Side-chain swaps in a minibinder against a MIP18 family-like protein

The target was a MIP18 family-like domain-containing protein from Rhodospirillales.

Target sequence: MITEDEIREALRQVIDPDVGVNIVDLGLVESIRVAPEGIYVDLIMTTPACPQSAYLADQSERVAREAAKDELPVSVEVLDSPFWEPSRMSASAKAIMGWPG

Starting binder sequence: PSVRELYEEFMRRANAIIARYLPKEAIRRVEVAGREAERAMREELARHGSAEAEANFDSFMMLVEMLLAILRRLRERLRQQ

Backbone model:
Amino acid sequence: MITEDEIREALRQVIDPDVGVNIVDLGLVESIRVAPEGIYVDLIMTTPACPQSAYLADQSERVAREAAKDELPVSVEVLDSPFWEPSRMSASAKAIMGWPG
Amino acid sequence: PSVRELYEEFMRRANAIIARYLPKEAIRRVEVAGREAERAMREELARHGSAEAEANFDSFMMLVEMLLAILRRLRERLRQQ
């Protein structure tokens, strides 16, 4: 059975087109849950009402489904809270952005 | 209010602005809100500076810059077909 960590690693393929950094390093992945009936991913966005939310959710579903070899359904939800903030970014993402770590 | 509280108030204002206005107007309103919050934070740092308060201020400045950059890209995309 695929693990949450394997799903998280696969999600690094999903790039936020406005920022140019993968969604894991940006801190957009709020939670991952793997259950016998399916995979559940909760995302937040860098801005409220982000117009890229449908794109990012769709790419996240595709990537997670591929990582699970299409054996489990995937549900991706974009949450309204908590607010994203720079502290959610990994040190490597902050370095790419030119931000102090 | 503390720098962190001013940061959180700015985030609430920015969220409301971005949810309500098209990018062109949202940019103008976020710029105004950002300048007001920055001024208040600088006054608070002058009175009660700390390493924690300085870190929150740095995060605020990064957040404002990022929000404006994203809104400007969205505005440009909406102007193109």

All structures and binding effects here were predicted by computer, not measured.

The first variant combined S59E and L63A in the binder's third helix. With both in place, the target was predicted to be engaged far better than by the starting design, which could not be placed reliably. Binder Glu59 lay against target Glu85, Pro86 and Ser87 and hydrogen-bonded to the serine's backbone and side chain, while binder Ala63 rested on Pro86. Those bonds may have outweighed repulsion from Glu85, and alanine may have made room for the proline, but the two effects could not be separated. This variant became the reference, the best design so far and the base for further swaps.

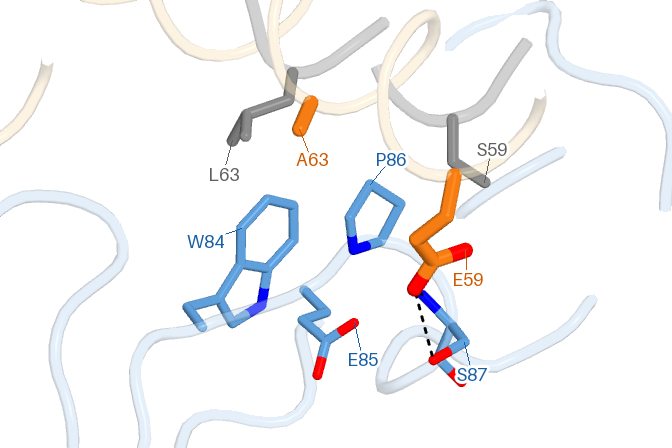
S59E and L63A beside target Trp84, Glu85, Pro86 and Ser87, with old side chains in gray, new ones in orange and target residues in blue. Only one of the repeated predictions is pictured each time, with dashes for its possible hydrogen bonds; the discussion ignores those that don't recur across predictions.

Next came M62I, in the same helix, and predicted affinity fell far below the reference. Binder Met62 had packed against target Pro86 and Trp99, whereas isoleucine left no dependable model of the complex. Both are hydrophobic, but isoleucine is shorter and branches near the backbone, so it probably could not fit the same space. Met62 stayed.

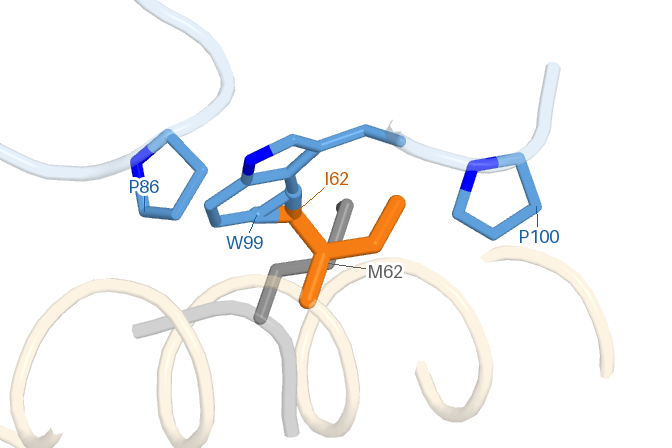
M62I near target Pro86, Trp99 and Pro100.

E59A appeared to impair modelled binding severely, and the binder no longer had a clear position on the target. Alanine cannot make the hydrogen bonds that binder Glu59 had made to target Ser87. That suggested they were an important anchor, worth the like charge nearby, and the glutamate was kept.

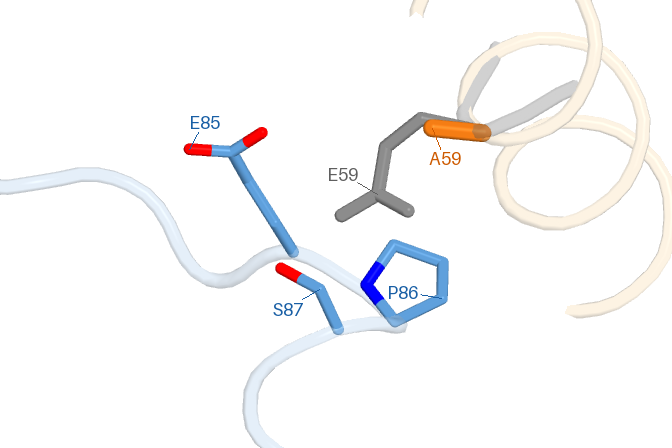
E59A overlaid on the reference pose, with target Glu85, Pro86 and Ser87.

Following A63S, the binder was predicted to bind about as strongly as before. Serine sat on target Pro86 as alanine had, presumably because it is nearly as small. A hydrogen bond from binder Tyr7 to target Glu85 disappeared at no evident cost. The reference kept Ala63.

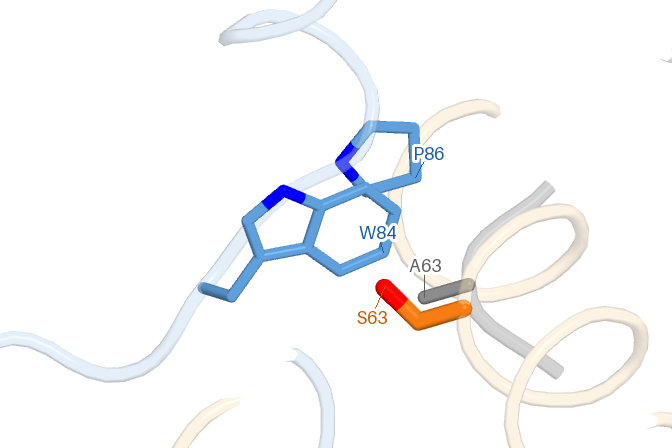
A63S next to target Trp84 and Pro86.

With M11K in the first helix and M62A in the third, computed engagement was far worse than for the reference. Binder Met11 had touched target Phe83, and binder Met62 had touched target Pro86 and Trp99, but the double variant had no trustworthy pose. The added charge, the lost hydrophobic bulk or both could have been responsible, and neither swap was kept.

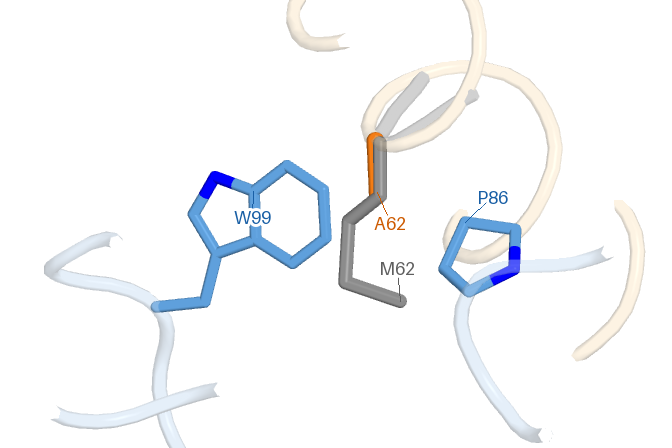
M62A overlaid on the reference pose, with target Pro86 and Trp99.

For A69M, in the third helix, predicted affinity improved greatly over the reference. Alanine had made no consistent contact, while methionine reached target Val19 and Met97. A long, flexible, nonpolar side chain suits such neighbours, and it probably buried a patch that alanine had left uncovered. This variant became the reference.

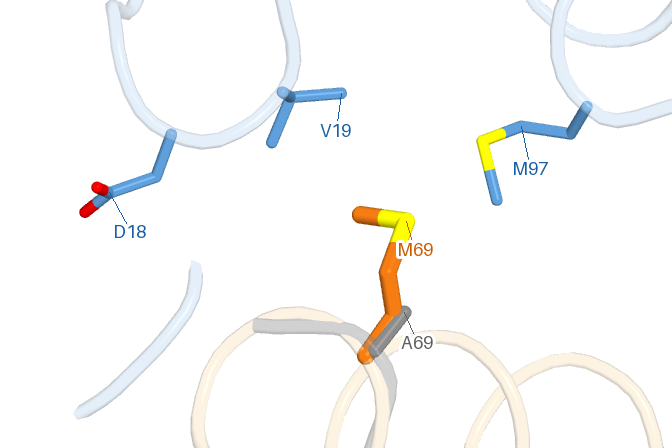
A69M with target Asp18, Val19 and Met97.

M62F appeared to weaken modelled binding badly. Phenylalanine kept methionine's contacts with target Pro86 and Trp99 and added Met89. Elsewhere, binder Tyr7 and Met11 came off target Phe83 as binder Asn15 moved onto it, and binder Glu65 lost its hydrogen bond to target Trp99. The rigid ring may have shifted the whole binder, so the swap was dropped despite its extra local contact.

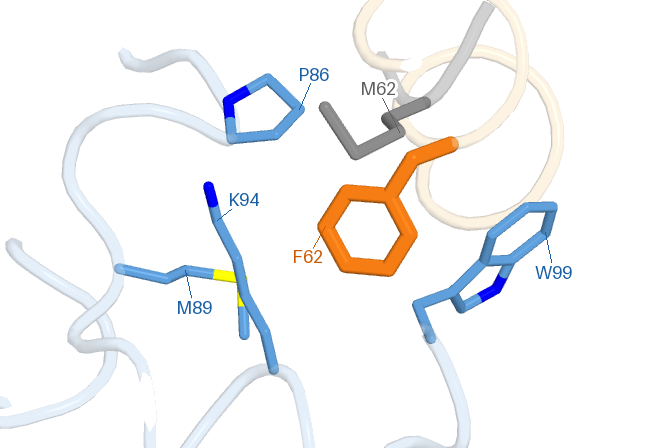
M62F among target Pro86, Met89, Lys94 and Trp99.

After I18T, in the first helix, expected binding was about as strong as before. Isoleucine had leaned on target Thr47 and Pro48, while threonine hydrogen-bonded to the Pro48 backbone. Binder Leu67 and Ile70 also picked up target Thr47 and Asp18, respectively. It looked like an even trade, and the reference kept Ile18.

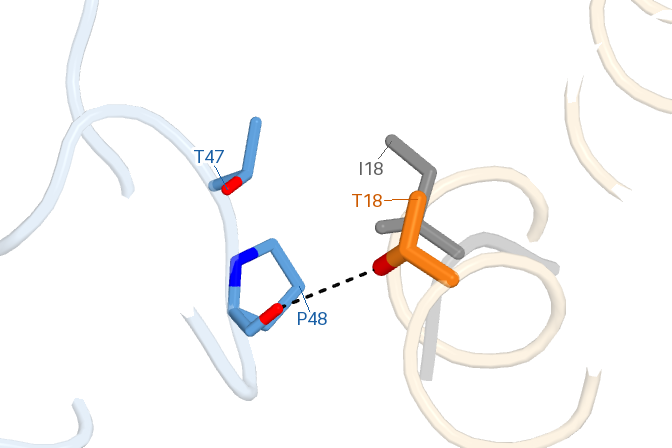
I18T beside target Thr47 and Pro48.

With Y7M in the first helix, the target was predicted to be engaged far less well. Binder Tyr7 had packed against target Phe83 and Glu85 and hydrogen-bonded to the latter, and methionine left the binding arrangement uncertain. Since A63S had shed that hydrogen bond harmlessly, the aromatic ring was probably the more important loss. Tyr7 stayed.

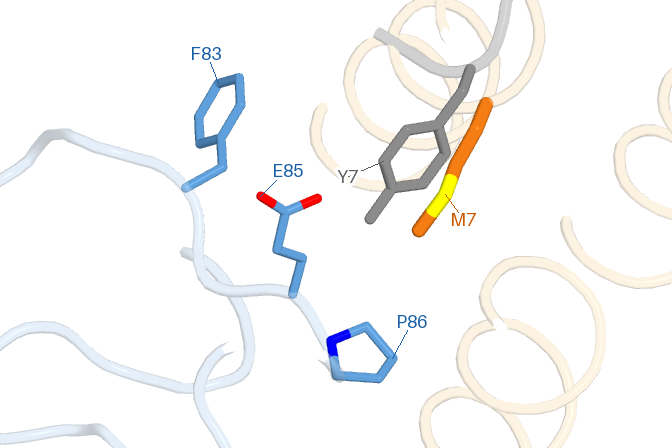
Y7M near target Phe83, Glu85 and Pro86.

For A63K, computed affinity dropped steeply from the reference. Lysine kept alanine's contact with target Pro86, packed against Trp84 and hydrogen-bonded to the target backbone at Thr46 and Trp84. However, binder Tyr7 lost its contact with target Phe83 and its bond to Glu85, and binder Ile70 left target Thr46. The long side chain may have pried apart a close fit, and it was not kept.

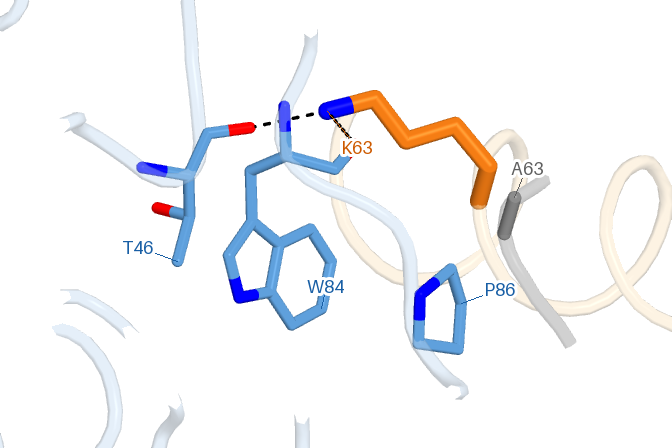
A63K with target Thr46, Trp84 and Pro86.

A63W and M69W together appeared to damage predicted binding heavily. In the reference, binder Ala63 met target Pro86 and binder Met69 met target Val19 and Met97, but with the tryptophans no reliable complex emerged. Crowding at position 63 would fit the lysine result, although neither tryptophan was tested alone. Both were discarded.

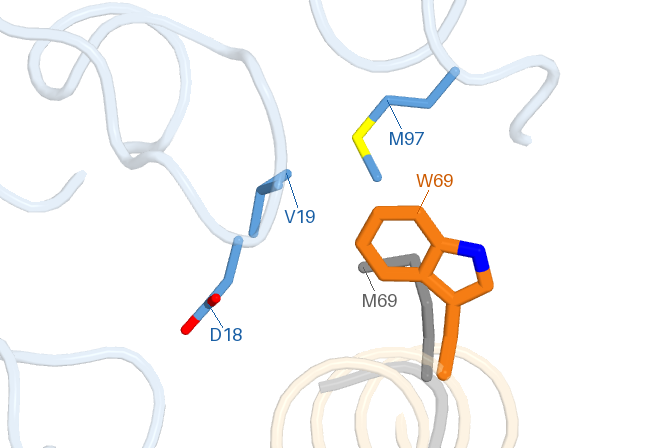
M69W near target Asp18, Val19 and Met97.

Following Y7F plus E59D, the binder was expected to bind much more weakly. Binder Phe7 still touched target Glu85 but lacked tyrosine's hydrogen bond and its contact with target Phe83, which now met binder Arg12 and Asn15 instead of Met11. Binder Asp59 only grazed target Pro86 and Ser87, apparently too short for glutamate's hydrogen bonds. Either conservative swap could have contributed, and neither was carried forward.

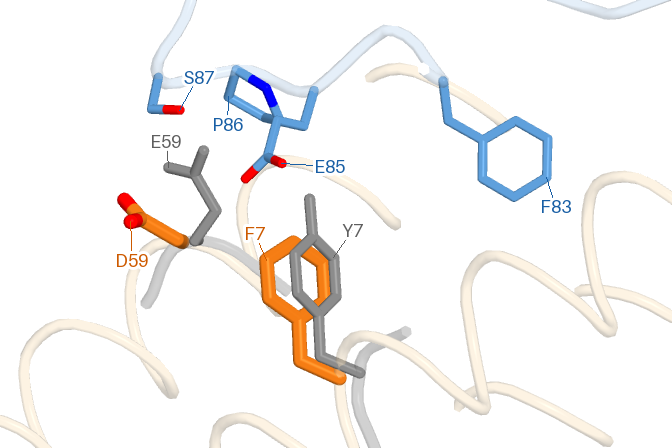
Y7F and E59D with target Phe83, Glu85, Pro86 and Ser87.

With M62W in place, modelled engagement was far poorer than for the reference. Tryptophan added target Met89 and Met97 to the existing Pro86 and Trp99 contacts, but binder Glu65 let go of target Trp99, and binder Tyr7 came off target Phe83. As with phenylalanine, a ring here seemed to fit at the expense of other contacts. Met62 stayed.

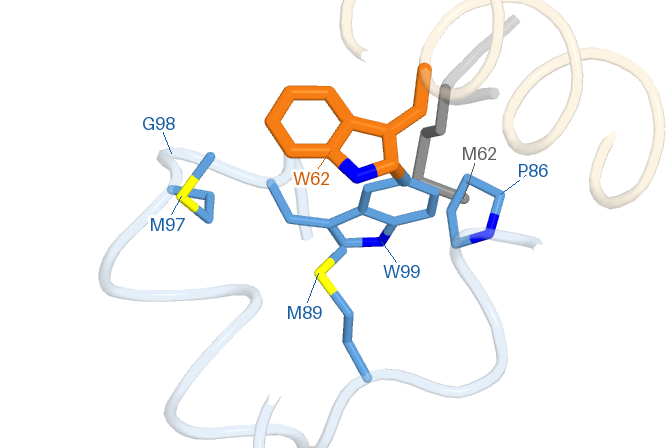
M62W among target Pro86, Met89, Met97 and Trp99.

For L74R, toward the end of the third helix, predicted affinity improved over the reference. Leucine had touched only target Pro51. Arginine kept that contact, packed and formed a salt bridge with target Asp18, and hydrogen-bonded to target Thr47. Binder Ile70 traded target Thr47 for Asp18, and binder Ile18 lost target Pro48. Arginine's nonpolar stem and charged tip plausibly suited a site with both a proline and an acid. This variant became the reference.

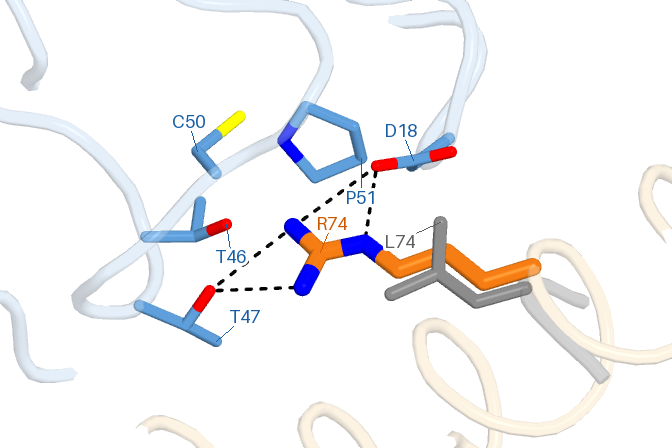
L74R with target Asp18, Thr47 and Pro51.

I18Q appeared to impair computed binding. Isoleucine now touched only target Thr47, and glutamine reached Pro48 as well. Binder Ala19 lost Pro48, while binder Glu8 and Glu59 gained contacts with target Phe83 and Glu85, respectively. These changes did not clearly explain the decline, and Ile18 was retained.

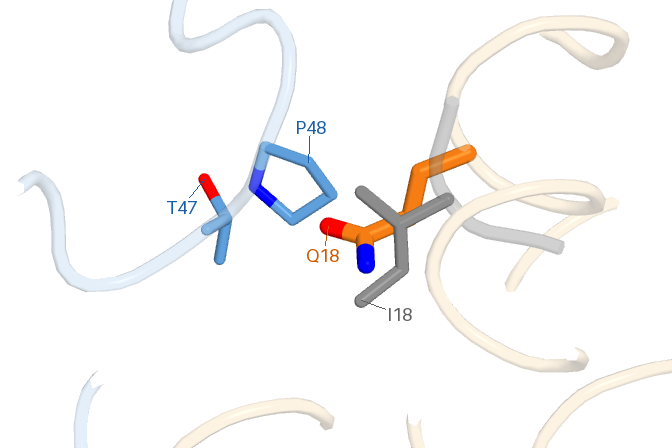
I18Q beside target Thr47 and Pro48.

Following N56D, in the third helix, predicted binding was about as strong as before. Neither residue made a lasting contact with the target, which probably explained why the added charge mattered little. The reference was unchanged.

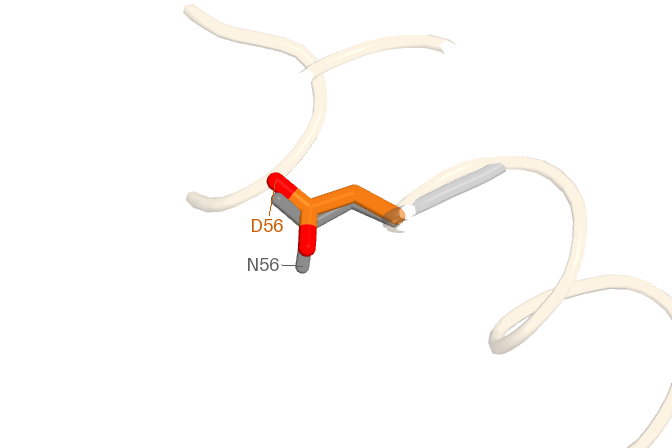
N56D, with no target residue close enough to be drawn.

With E65I and R74Y, both in the third helix, the target was expected to be engaged far worse. Binder Ile65 lost glutamate's packing and hydrogen bond with target Trp99. Binder Tyr74 kept target Pro51 but lost arginine's links to Asp18 and Thr47. New contacts from binder Ile70 to target Thr47 and binder Arg73 to target Asp18 evidently did not compensate. Both swaps removed polar interactions, so the cost could not be assigned to either, and both were dropped.

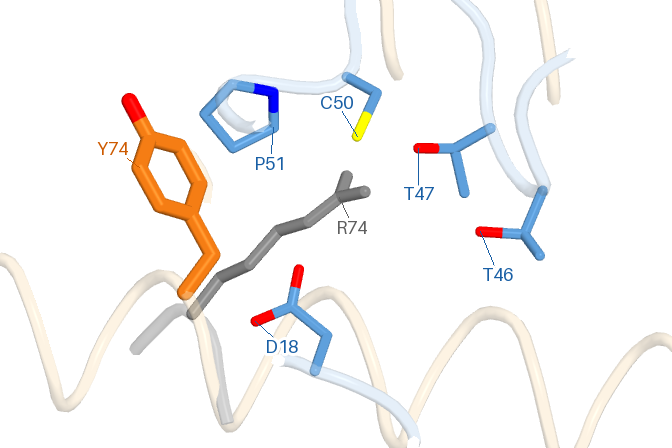
R74Y near target Asp18, Thr47 and Pro51.

For R74A alone, predicted affinity diminished versus the reference. Alanine lost arginine's contacts with target Asp18, Thr47 and Pro51. Binder Ile18, Ile70 and Arg73 picked up target Pro48, Thr47 and Asp18, respectively, while binder Ala19 left Pro48. That repacking seemed unable to replace what Arg74 supplied, so the arginine stayed.

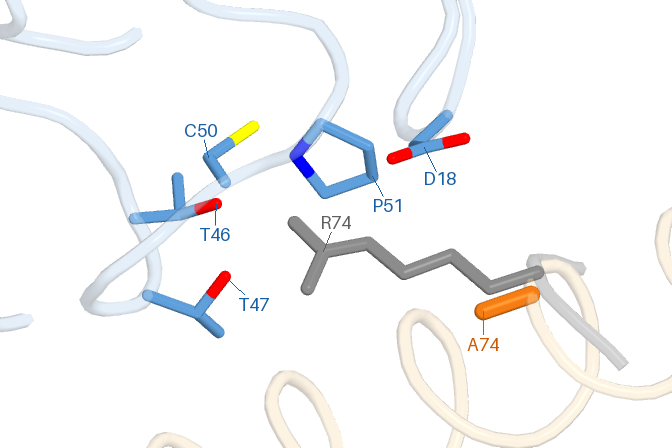
R74A near target Asp18, Thr47 and Pro51.

M11Q appeared to have essentially no effect on modelled binding. Glutamine lay against target Phe83 as methionine had and hydrogen-bonded to target Glu85, while binder Tyr7 lost its own bond to that residue. Similar length probably let glutamine stand in, and the reference kept Met11.

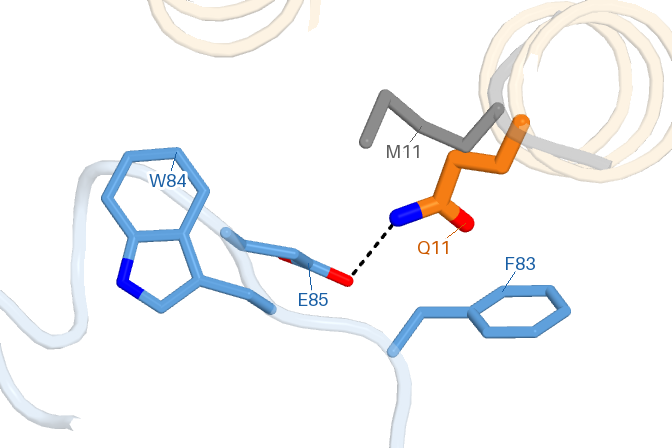
M11Q with target Phe83, Trp84 and Glu85.

The best design overall carried S59E, L63A, A69M and L74R, and was predicted to bind far better than the start, with a confidently modelled interface.

Final binder sequence: PSVRELYEEFMRRANAIIARYLPKEAIRRVEVAGREAERAMREELARHGSAEAEANFDEFMMAVEMLLMILRRRRERLRQQ

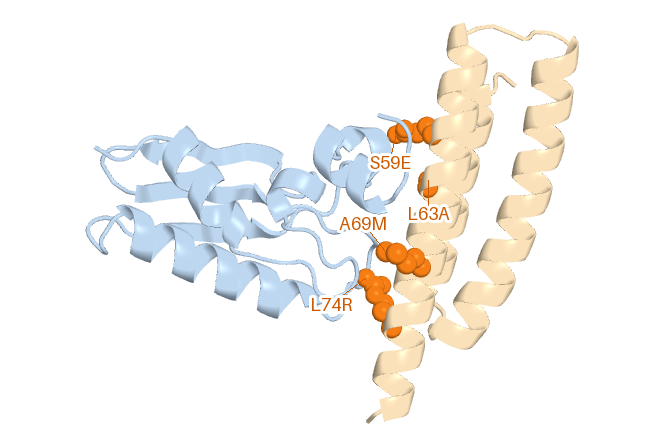
The final complex, with the target in pale blue, the binder in pale orange and side chains that differ from the start as orange spheres.

The predictions favored an interface carried mainly by the binder's third helix. Its middle was hydrophobic, with a flexible Met62 against target Pro86 and Trp99, a small Ala or Ser at 63 over Pro86, and Met69 reaching target Val19 and Met97. Binder Met66 and Ile70 added packing but were never varied. Polar anchors flanked this core: binder Glu59 bonded to target Ser87, and binder Arg74 paired with target Asp18, joined by the untested binder Arg73 and Arg77. Binder Glu65 bonded to target Trp99, though it was never swapped alone.

On the binder's first helix, the predictions favored tyrosine at 7 beside target Glu85, accepted methionine or glutamine at 11 against target Phe83, and tolerated threonine at 18, though not glutamine in a later reference. They argued against branched or aromatic residues at 62, a large side chain at 63, and cutting 59 or 74 back to alanine. Extra bulk was favored where it reached uncovered target surface, and disfavored where the fit already seemed snug.